# Minibinder recognition of a Crocinitomicaceae LEA-2 domain protein

The target was the late embryogenesis abundant protein LEA-2 subgroup domain-containing protein from a Crocinitomicaceae bacterium.

Target sequence: MEMLKKSIVAFMSACCIMAFSSCFKQIEVVEVDGFSNVELSLKGIKSDMAVRIYNPNPIPFNIKSANIILSVEDIVAGDLVLVESVKLSSRDTTQVIFKLVSRKGAIGGIMVDNFTNAISGSEIKFKAKGEIVSSTLGLKSRLPINYEEKIGQ

Starting minibinder: NEEEEEEDEALLSVLSDILNIRQALARLERSNPGSGERRERIVRAIRRVYSTQERARALLRRARERGDDERARSYERLMRYLDRIARALRARLQ

This is the structural model for those sequences.
């Protein structure tokens, strides 16, 4: 009797968790508005990155943090970090600003020639890979980001 | 070597401007044609291209003076790229 009651409670709890998870749609990256305020120096790279994110759900989500690695021509440039938490309103698109923070030692003199050749060529490939940490009702969600864009003339 | 570092910083400044000009051009492509604000953005972008060209030209001159053919060819490519951007921006004023 008590083992059956424990099994029923555990089953009902698992069902509630699975049902709750299946009620929400994933948050979507709609558009990367691009990079701005780009500063390249021997000390590192600084830039802002604006991303538009759509919340298709009937409740808001809060973006708490991000762990995103940015690469330029398959060379790691740094990490995209969220400056401050932002609320994703229900069924709405929100612009989220990330700040690129260079990895120490990622930029050296050999990168100068690589950037020069890439920029004077036809296209530059950007990759952003990682995840965004969001929350709603005290539950955390990890949203994968795997974005690639070629910018060229 | 202090002169080498100054050249690399100047070059990185030119590259930074090129990347920011690319972003400005991308935003212009999404804006309403013919607005007064769009025209002002185009004029500002052209000024930034010309300023960037002057700094790139100085880099090219210095590379030629010291016989650094590899750097000179790279700076010539940057100059040609900036010319293409300037032409594209001027075409959008019409």
């Amino acid at each position: 009797m008590e083992m059956l009651k424990k099994s029923i409670v555990a089953f009902m709890s698992a069902c509630c968790i699975m049902a709750f998870s299946s009620c929400f749609k994933q948050i979507e990256v709609v558009e990367v508005d691009g990079f701005s305020n780009v500063e390249l120096s021997l000390k590192g790279i600084k830039s802002d990155m604006a991303v538009r994110i759509y919340n298709p759900n009937p409740i808001p989500f809060n973006i708490k943090s991000a762990n995103i690695i940015l690469s330029v021509e398959d060379i790691v440039a740094g990490d995209l970090v969220l400056v401050e938490s932002v609320k994703l309103s229900s069924r709405d698109t929100t612009q989220v600003i990330f700040k690129l923070v260079s990895r120490k030692g990622a930029i050296g003199g050999i990168m100068v020639d690589n950037f020069t050749n890439a920029i004077s060529g036809s296209e530059i490939k950007f990759k952003a890979k990682g995840e965004i940490v969001s929350s709603t009702l005290g539950l955390k969600s990890r949203l994968p980001i795997n974005y690639e864009e070629k910018i060229g003339q | 070597n202090e002169e080498e570092e100054e050249e690399d910083e100047a070059l990185l400044s030119v590259l930074s401007d090129i990347l920011n000009i690319r972003q400005a051009l991308a935003r212009l492509e999404r804006s309403n044609p013919g607005s007064g604000e769009r025209r002002e953005r185009i004029v500002r972008a052209i000024r930034r291209v010309y300023s960037t060209q002057e700094r790139a030209r100085a880099l090219l001159r210095r590379a030629r003076e010291r016989g650094d053919d590899e750097r000179a060819r790279s700076y010539e490519r940057l100059m040609r790229y900036l010319d293409r951007i300037a032409r594209a921006l001027r075409a959008r004023l019409q």

All structures and binding effects described here were inferred by computation, not observed in experiments.

## Helix 1 and its nonpolar face

The first variant made the changes E9N/L12M/R71Y to the starting binder, which served as the initial baseline. E9 had packed on the target's S41 and L42 and hydrogen-bonded to the L42 backbone, L12 had lain against target L40, S41, L42 and V112, and R71 had formed a salt bridge with target D113. With these changes, predicted binding appeared greatly diminished. No reliable bound arrangement emerged, and the three effects could not be separated.

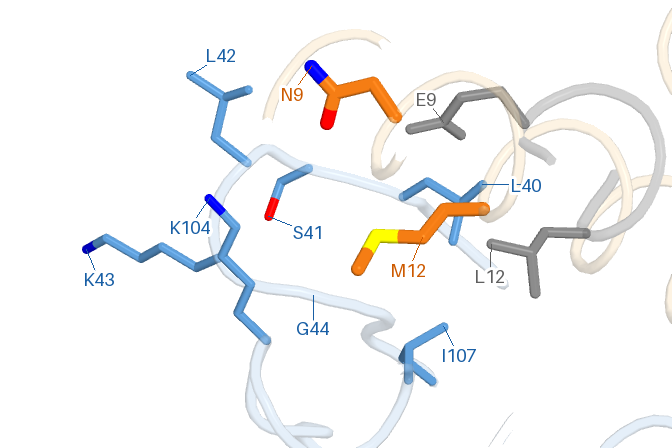
L12M and E9N near target L40, S41 and L42, with old side chains gray, new ones orange and target residues blue. In every panel, a dashed line is a polar contact in that particular model; some don't hold up in repeat predictions, and the text doesn't count them.

L19N replaced a leucine that rested on the target's V38 and I119. The variant's affinity was estimated to be far below the baseline's. The complex could not be modelled with confidence, probably because an amide gives up water without finding hydrogen-bond partners among nonpolar side chains.

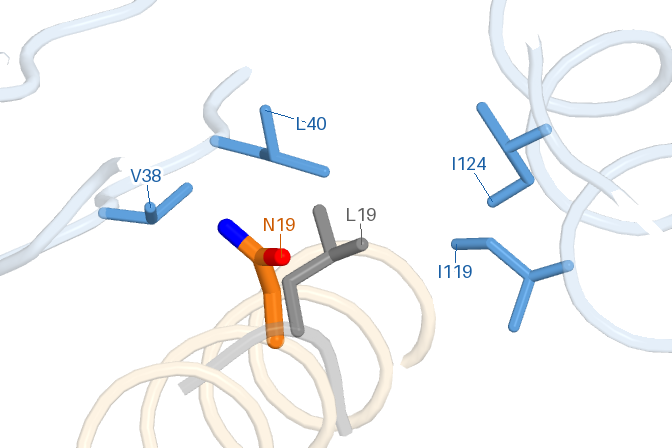
L19N overlaid on the baseline's pose, near target V38, L40, I119 and I124.

In S16R/L25K/L78I, the original serine had hydrogen-bonded to the target's L40 backbone, L25 had made no lasting contact, and L78 had touched target T116 and S120. The computed effect on binding was a large decrease, with no dependable pose. Arginine may have been too bulky so near the target's backbone, though it was not tested alone.

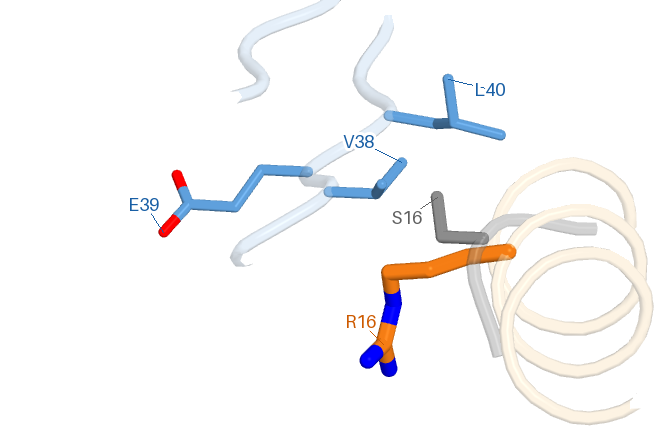
S16R beside target V38, E39 and L40.

L12F enlarged the side chain lying against target L40, S41, L42 and V112. In its presence, modelled binding appeared diminished. The ring kept those neighbors and reached target I107, but the binder shifted, losing its L11 contact with target V112, its R71 salt bridge and its R77 hydrogen bond to target N117. The extra bulk seemed to be accommodated at the expense of other contacts.

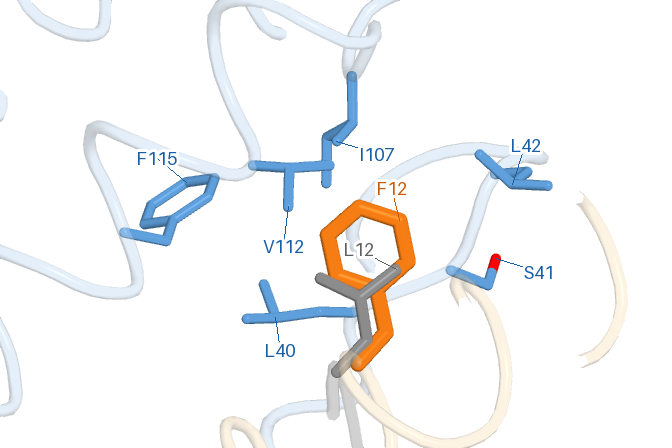
L12F among target L40, L42, I107, V112 and F115.

E5K/L19K/R77N altered the binder's contacts with target L42 (from E5), V38 and I119 (from L19), and N117 and S120 (hydrogen bonds from R77). Estimated affinity was much lower than the baseline's, and the binder's placement was uncertain. Given the L19N result, a charge at position 19 was a plausible cause, leaving the other two changes unjudged.

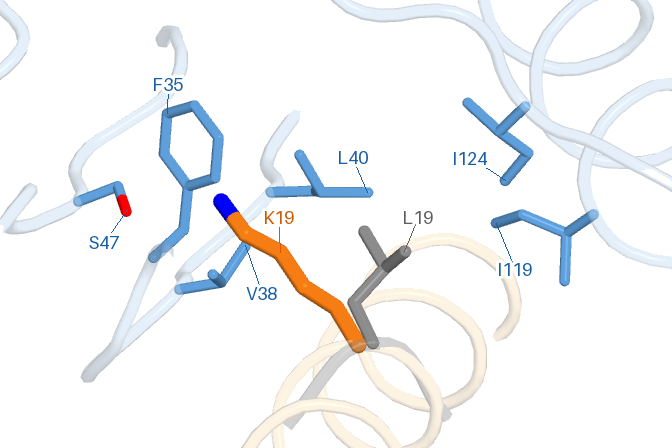
L19K overlaid on the baseline's pose, near target V38, L40 and I119.

Before L15K/R22L/R30G, L15 had packed against target F115, T116 and I119, R22 had hydrogen-bonded to the target's I119 backbone, and R30 had only grazed target E31 and D33. The prediction was a steep decrease in binding, without a credible complex. Burying lysine on a largely nonpolar surface was likely costly, although the lost hydrogen bond or a helix-weakening glycine could have contributed.

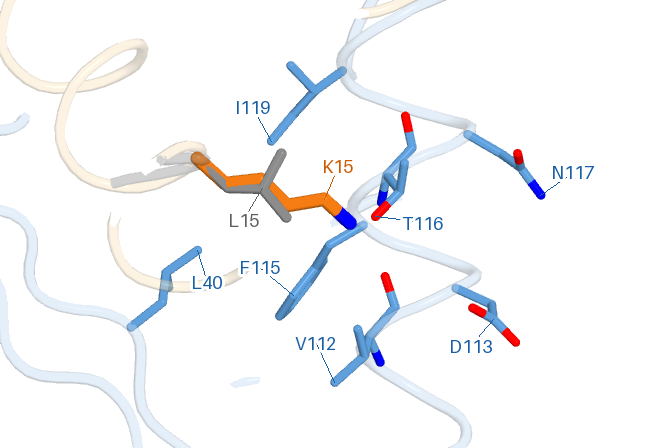
L15K overlaid on the baseline's pose, near target F115, T116 and I119.

L11F changed a leucine that touched the target's V112. Predicted binding appeared essentially unaffected. The ring added target F115, and binder S74 met target T116, while the R71 salt bridge and some packing by binder L15 and L78 disappeared. Gains and losses apparently cancelled, so the starting design remained the baseline.

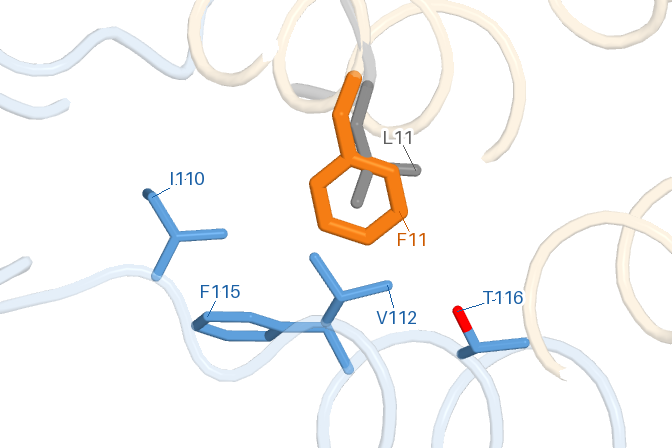
L11F beside target V112, F115 and T116.

## The target's strands and its helix around S120

Q23Y/E70R/S74A involved two binder helices. Q23 had packed on target G34 and F35, while in helix 3, E70 had lacked a stable partner and S74 had brushed target T116 and N117. Affinity was estimated to be higher than the baseline's, and all three changes were carried forward. Y23 extended its packing to target S36, R70 formed a salt bridge with target D113, and A74 lightly touched target T116 and S120. Broader packing and complementary charge could both have helped.

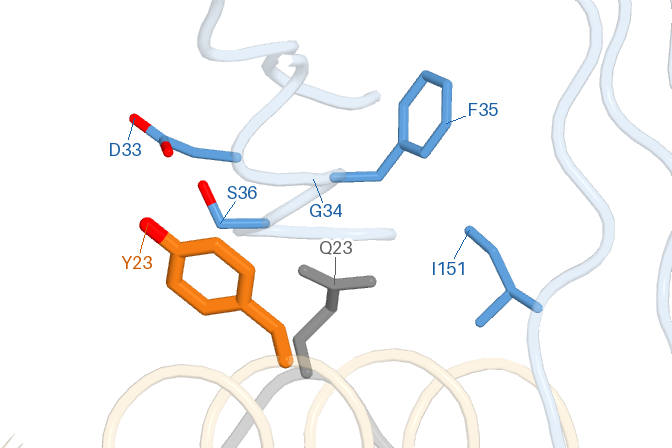
Q23Y beside target D33, G34, F35 and S36.

L19E placed a carboxylate where leucine, in the new baseline, packed on target V38. The computed result was a large decrease in binding, and no convincing pose was found. Neutral polar, positive and negative residues had now all fared poorly here, suggesting a need for a hydrophobic side chain.

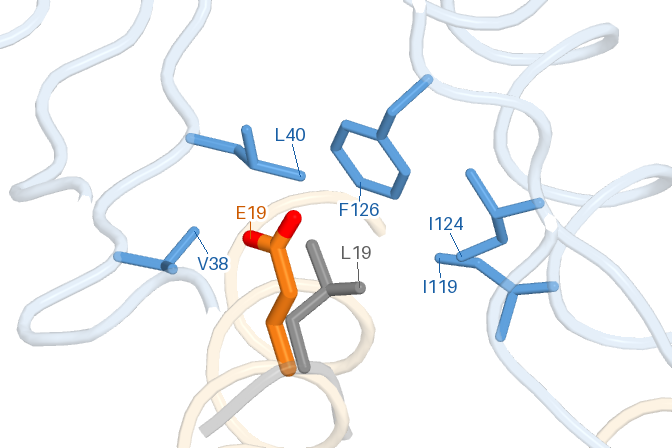
L19E overlaid on the baseline's pose, near target V38, I119 and F126.

R77K exchanged the arginine that hydrogen-bonded to target N117 and S120. With lysine present, modelled binding appeared little changed, and the baseline was retained. K77 only skimmed target S120, while binder Y23 traded target S36 for V38 and I151. The arginine's hydrogen bonds therefore seemed to be worth little on balance.

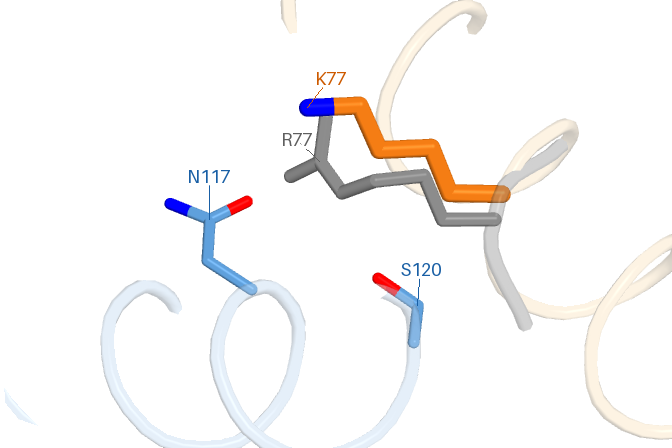
R77K near target N117 and S120.

L12H put an imidazole in place of the leucine contacting target L40, S41, L42 and V112. The variant's estimated affinity fell far below the baseline's, with no trustworthy model of the complex. Histidine is both flat and polar, which probably suited this nonpolar site even less than phenylalanine had.

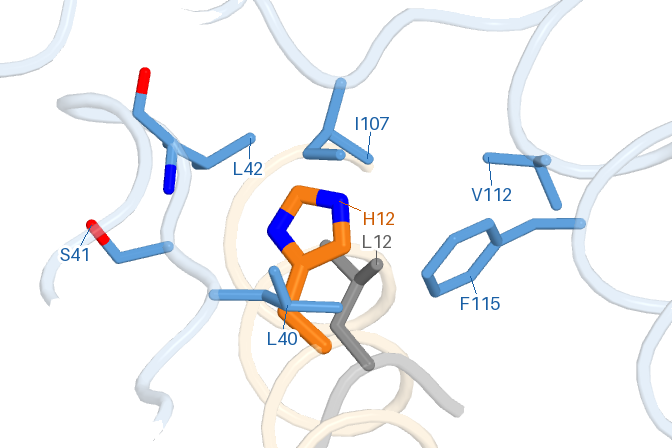
L12H among target L40, L42, V112 and F115.

R77N, this time alone, again removed the arginine bonded to target N117 and S120. The predicted effect was a large increase in binding, and this variant became the baseline. N77 hydrogen-bonded to the backbone of target I119 and S120. Helix 1 repacked as well: L12 gained target F115, and L15 exchanged F115 for target I124 and I151, while L11 lost target V112 and I18 lost target I119. A short amide may have let the binder settle in a way that long, charged arginine and lysine did not. Its earlier showing in E5K/L19K/R77N had probably been masked by L19K.

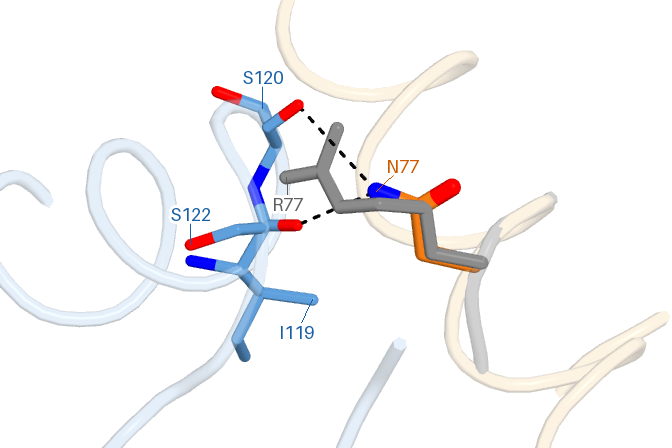
R77N near target I119, S120 and S122, with the earlier binder overlaid on the variant's pose.

## The rim of the interface

Y81K replaced a helix 3 tyrosine that now hydrogen-bonded to the target's K150 backbone and packed on its I151 and G152. In its presence, predicted binding appeared diminished. K81 lay against target S120 and Q153 instead, and the binder moved, with L12 losing target I107 and F115 and L15 losing target I124. The tyrosine had probably helped hold the binder in its repacked position.

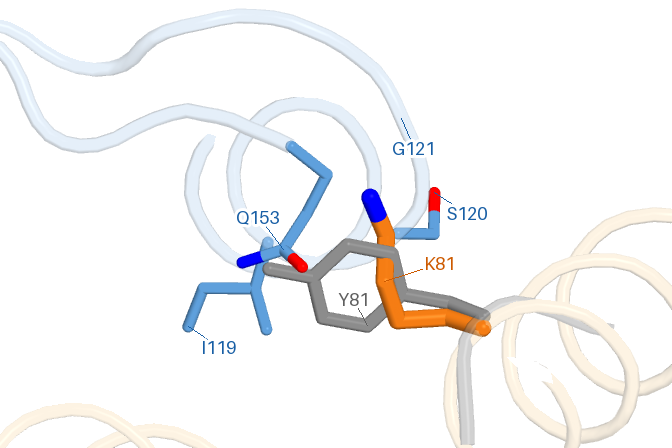
Y81K near target S120 and Q153, with the baseline overlaid on the variant's pose.

S16A/S31T/R73E changed two contacting residues and the binder's loop residue S31, which had no regular partner. S16 had touched target V38 and bonded to the L40 backbone, and R73 had packed on target S120 and bonded to its backbone. Affinity was estimated to be far lower than the baseline's. A16 still packed on target V38 and L40, but T31 and E73 made no lasting contact, and binder L15 lost target I124 and I151. Removing two hydrogen bonds to the backbone offered a likely explanation, though neither loss was isolated.

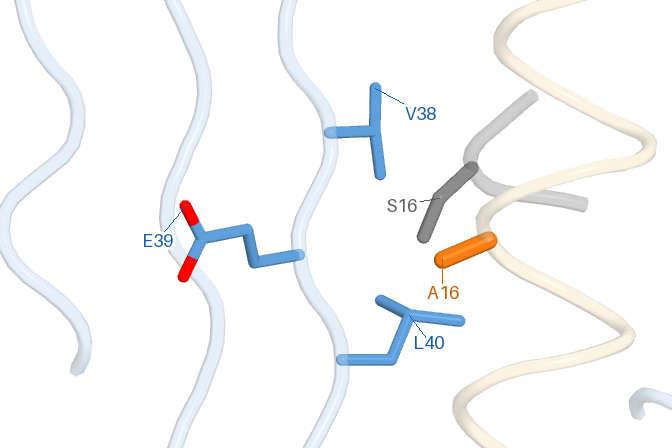
S16A beside target V38, E39 and L40.

Y23Q restored the starting residue where tyrosine now covered target D33 through S36 and A50 and hydrogen-bonded to target Q95. The computed outcome was a large decrease in binding. Glutamine touched target F35 and bonded to target E149, but binder S16 and L19 both lost target V38. This single change showed that tyrosine mattered in this baseline, probably through its broad packing and its hydroxyl.

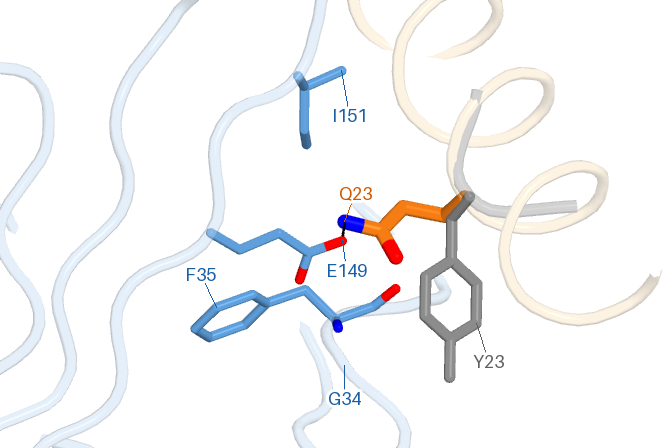
Y23Q near target G34, F35 and E149, with the baseline overlaid on the variant's pose.

Y23V/R30L/Y81W replaced that same tyrosine, an arginine that paired with target D33 while lying close to the like-charged target R52, and the tyrosine contacting target K150 through G152. Modelled binding appeared diminished. V23 touched only target S36, and L30 had no steady partner. W81 spread over target I119, S122, I124, I151 and G152 but lacked the backbone hydrogen bond, and binder L15 and I18 both lost I151. The larger ring may have competed with helix 1 for that surface. The contacts did not clearly explain why the predicted loss was smaller than with Y23Q alone.

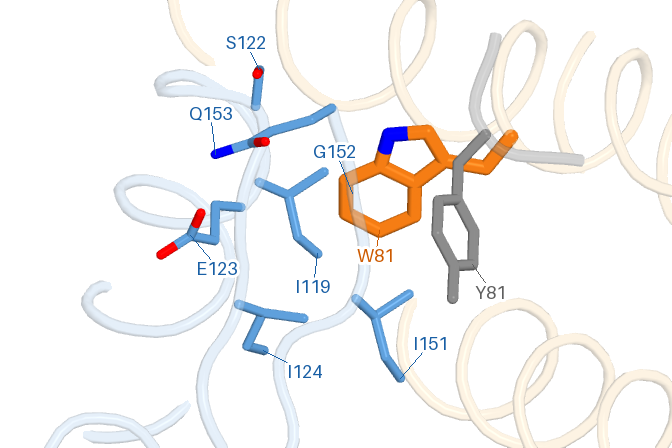
Y81W among target I119, S122, I124, I151 and G152.

In E9V/L11M/R84K, E9 had held its contacts with target S41 and L42, L11 had sat loosely by target V112, T116 and I119, and R84 had hydrogen-bonded to the backbone of target G152 and Q153. Estimated affinity was lower than the baseline's. V9 kept only its packing on target L42, M11 remained loosely engaged, and K84 just reached target Q153. The lost backbone hydrogen bonds probably outweighed a new one from binder R22 to target K150.

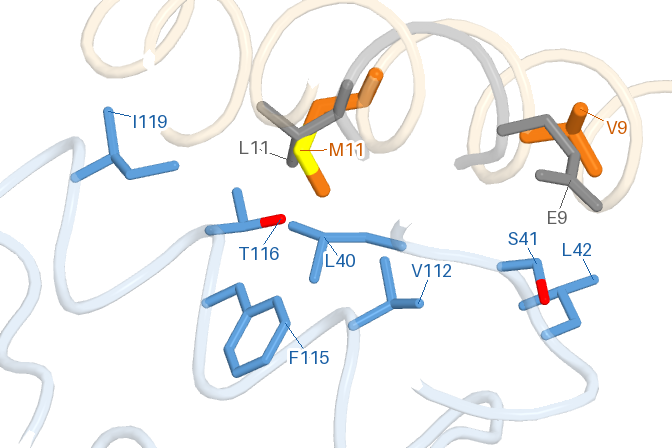
E9V and L11M near target S41, L42, V112 and F115.

D8N/S16W/A74S altered residues that had packed on target L42 and V112 (D8), touched target V38 and bonded to the L40 backbone (S16), and rested on target I119 and S120 (A74). The prediction was a large decrease in binding, with no well-defined complex. Tryptophan probably could not fit where serine had, although the other changes may have contributed.

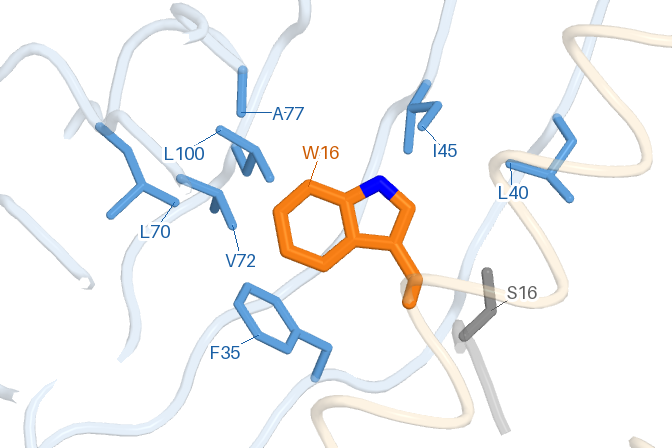
S16W with target F35, L40 and I45.

## What the target wants from a binder

The best design carried Q23Y/E70R/S74A/R77N. It was predicted to bind far better than the starting design, and its interface was modelled with confidence.

Final sequence: NEEEEEEDEALLSVLSDILNIRYALARLERSNPGSGERRERIVRAIRRVYSTQERARALLRRARERGDDRRARAYENLMRYLDRIARALRARLQ

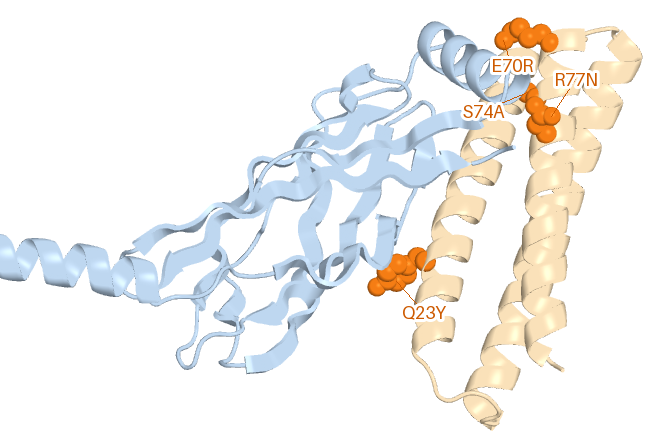
The final complex, with the target pale blue, the binder pale orange and side chains that differ from the start shown as orange spheres.

The predictions favored a hydrophobic core of binder leucines at 12, 15 and 19, covering target V38, L40, L42, F115, I119, I124, F126 and I151. They disfavored polar or charged residues there, and even phenylalanine at 12, although position 15 was tested only in combination. Position 11 tolerated an aromatic ring in the starting design.

Around this core, the predictions favored a short asparagine at 77, bonded to the backbone of target I119 and S120, over arginine or lysine. They also favored tyrosine at 23, against target D33 through S36, and at 81, against target K150 through G152. Combined changes gave weaker support for arginine at 70 opposite target D113, alanine at 74, and keeping the hydrogen bonds from binder E9, S16, R73 and R84 to the target's backbone. Bulky replacements for S16 appeared best avoided, and added contacts brought no predicted gain when they displaced existing ones.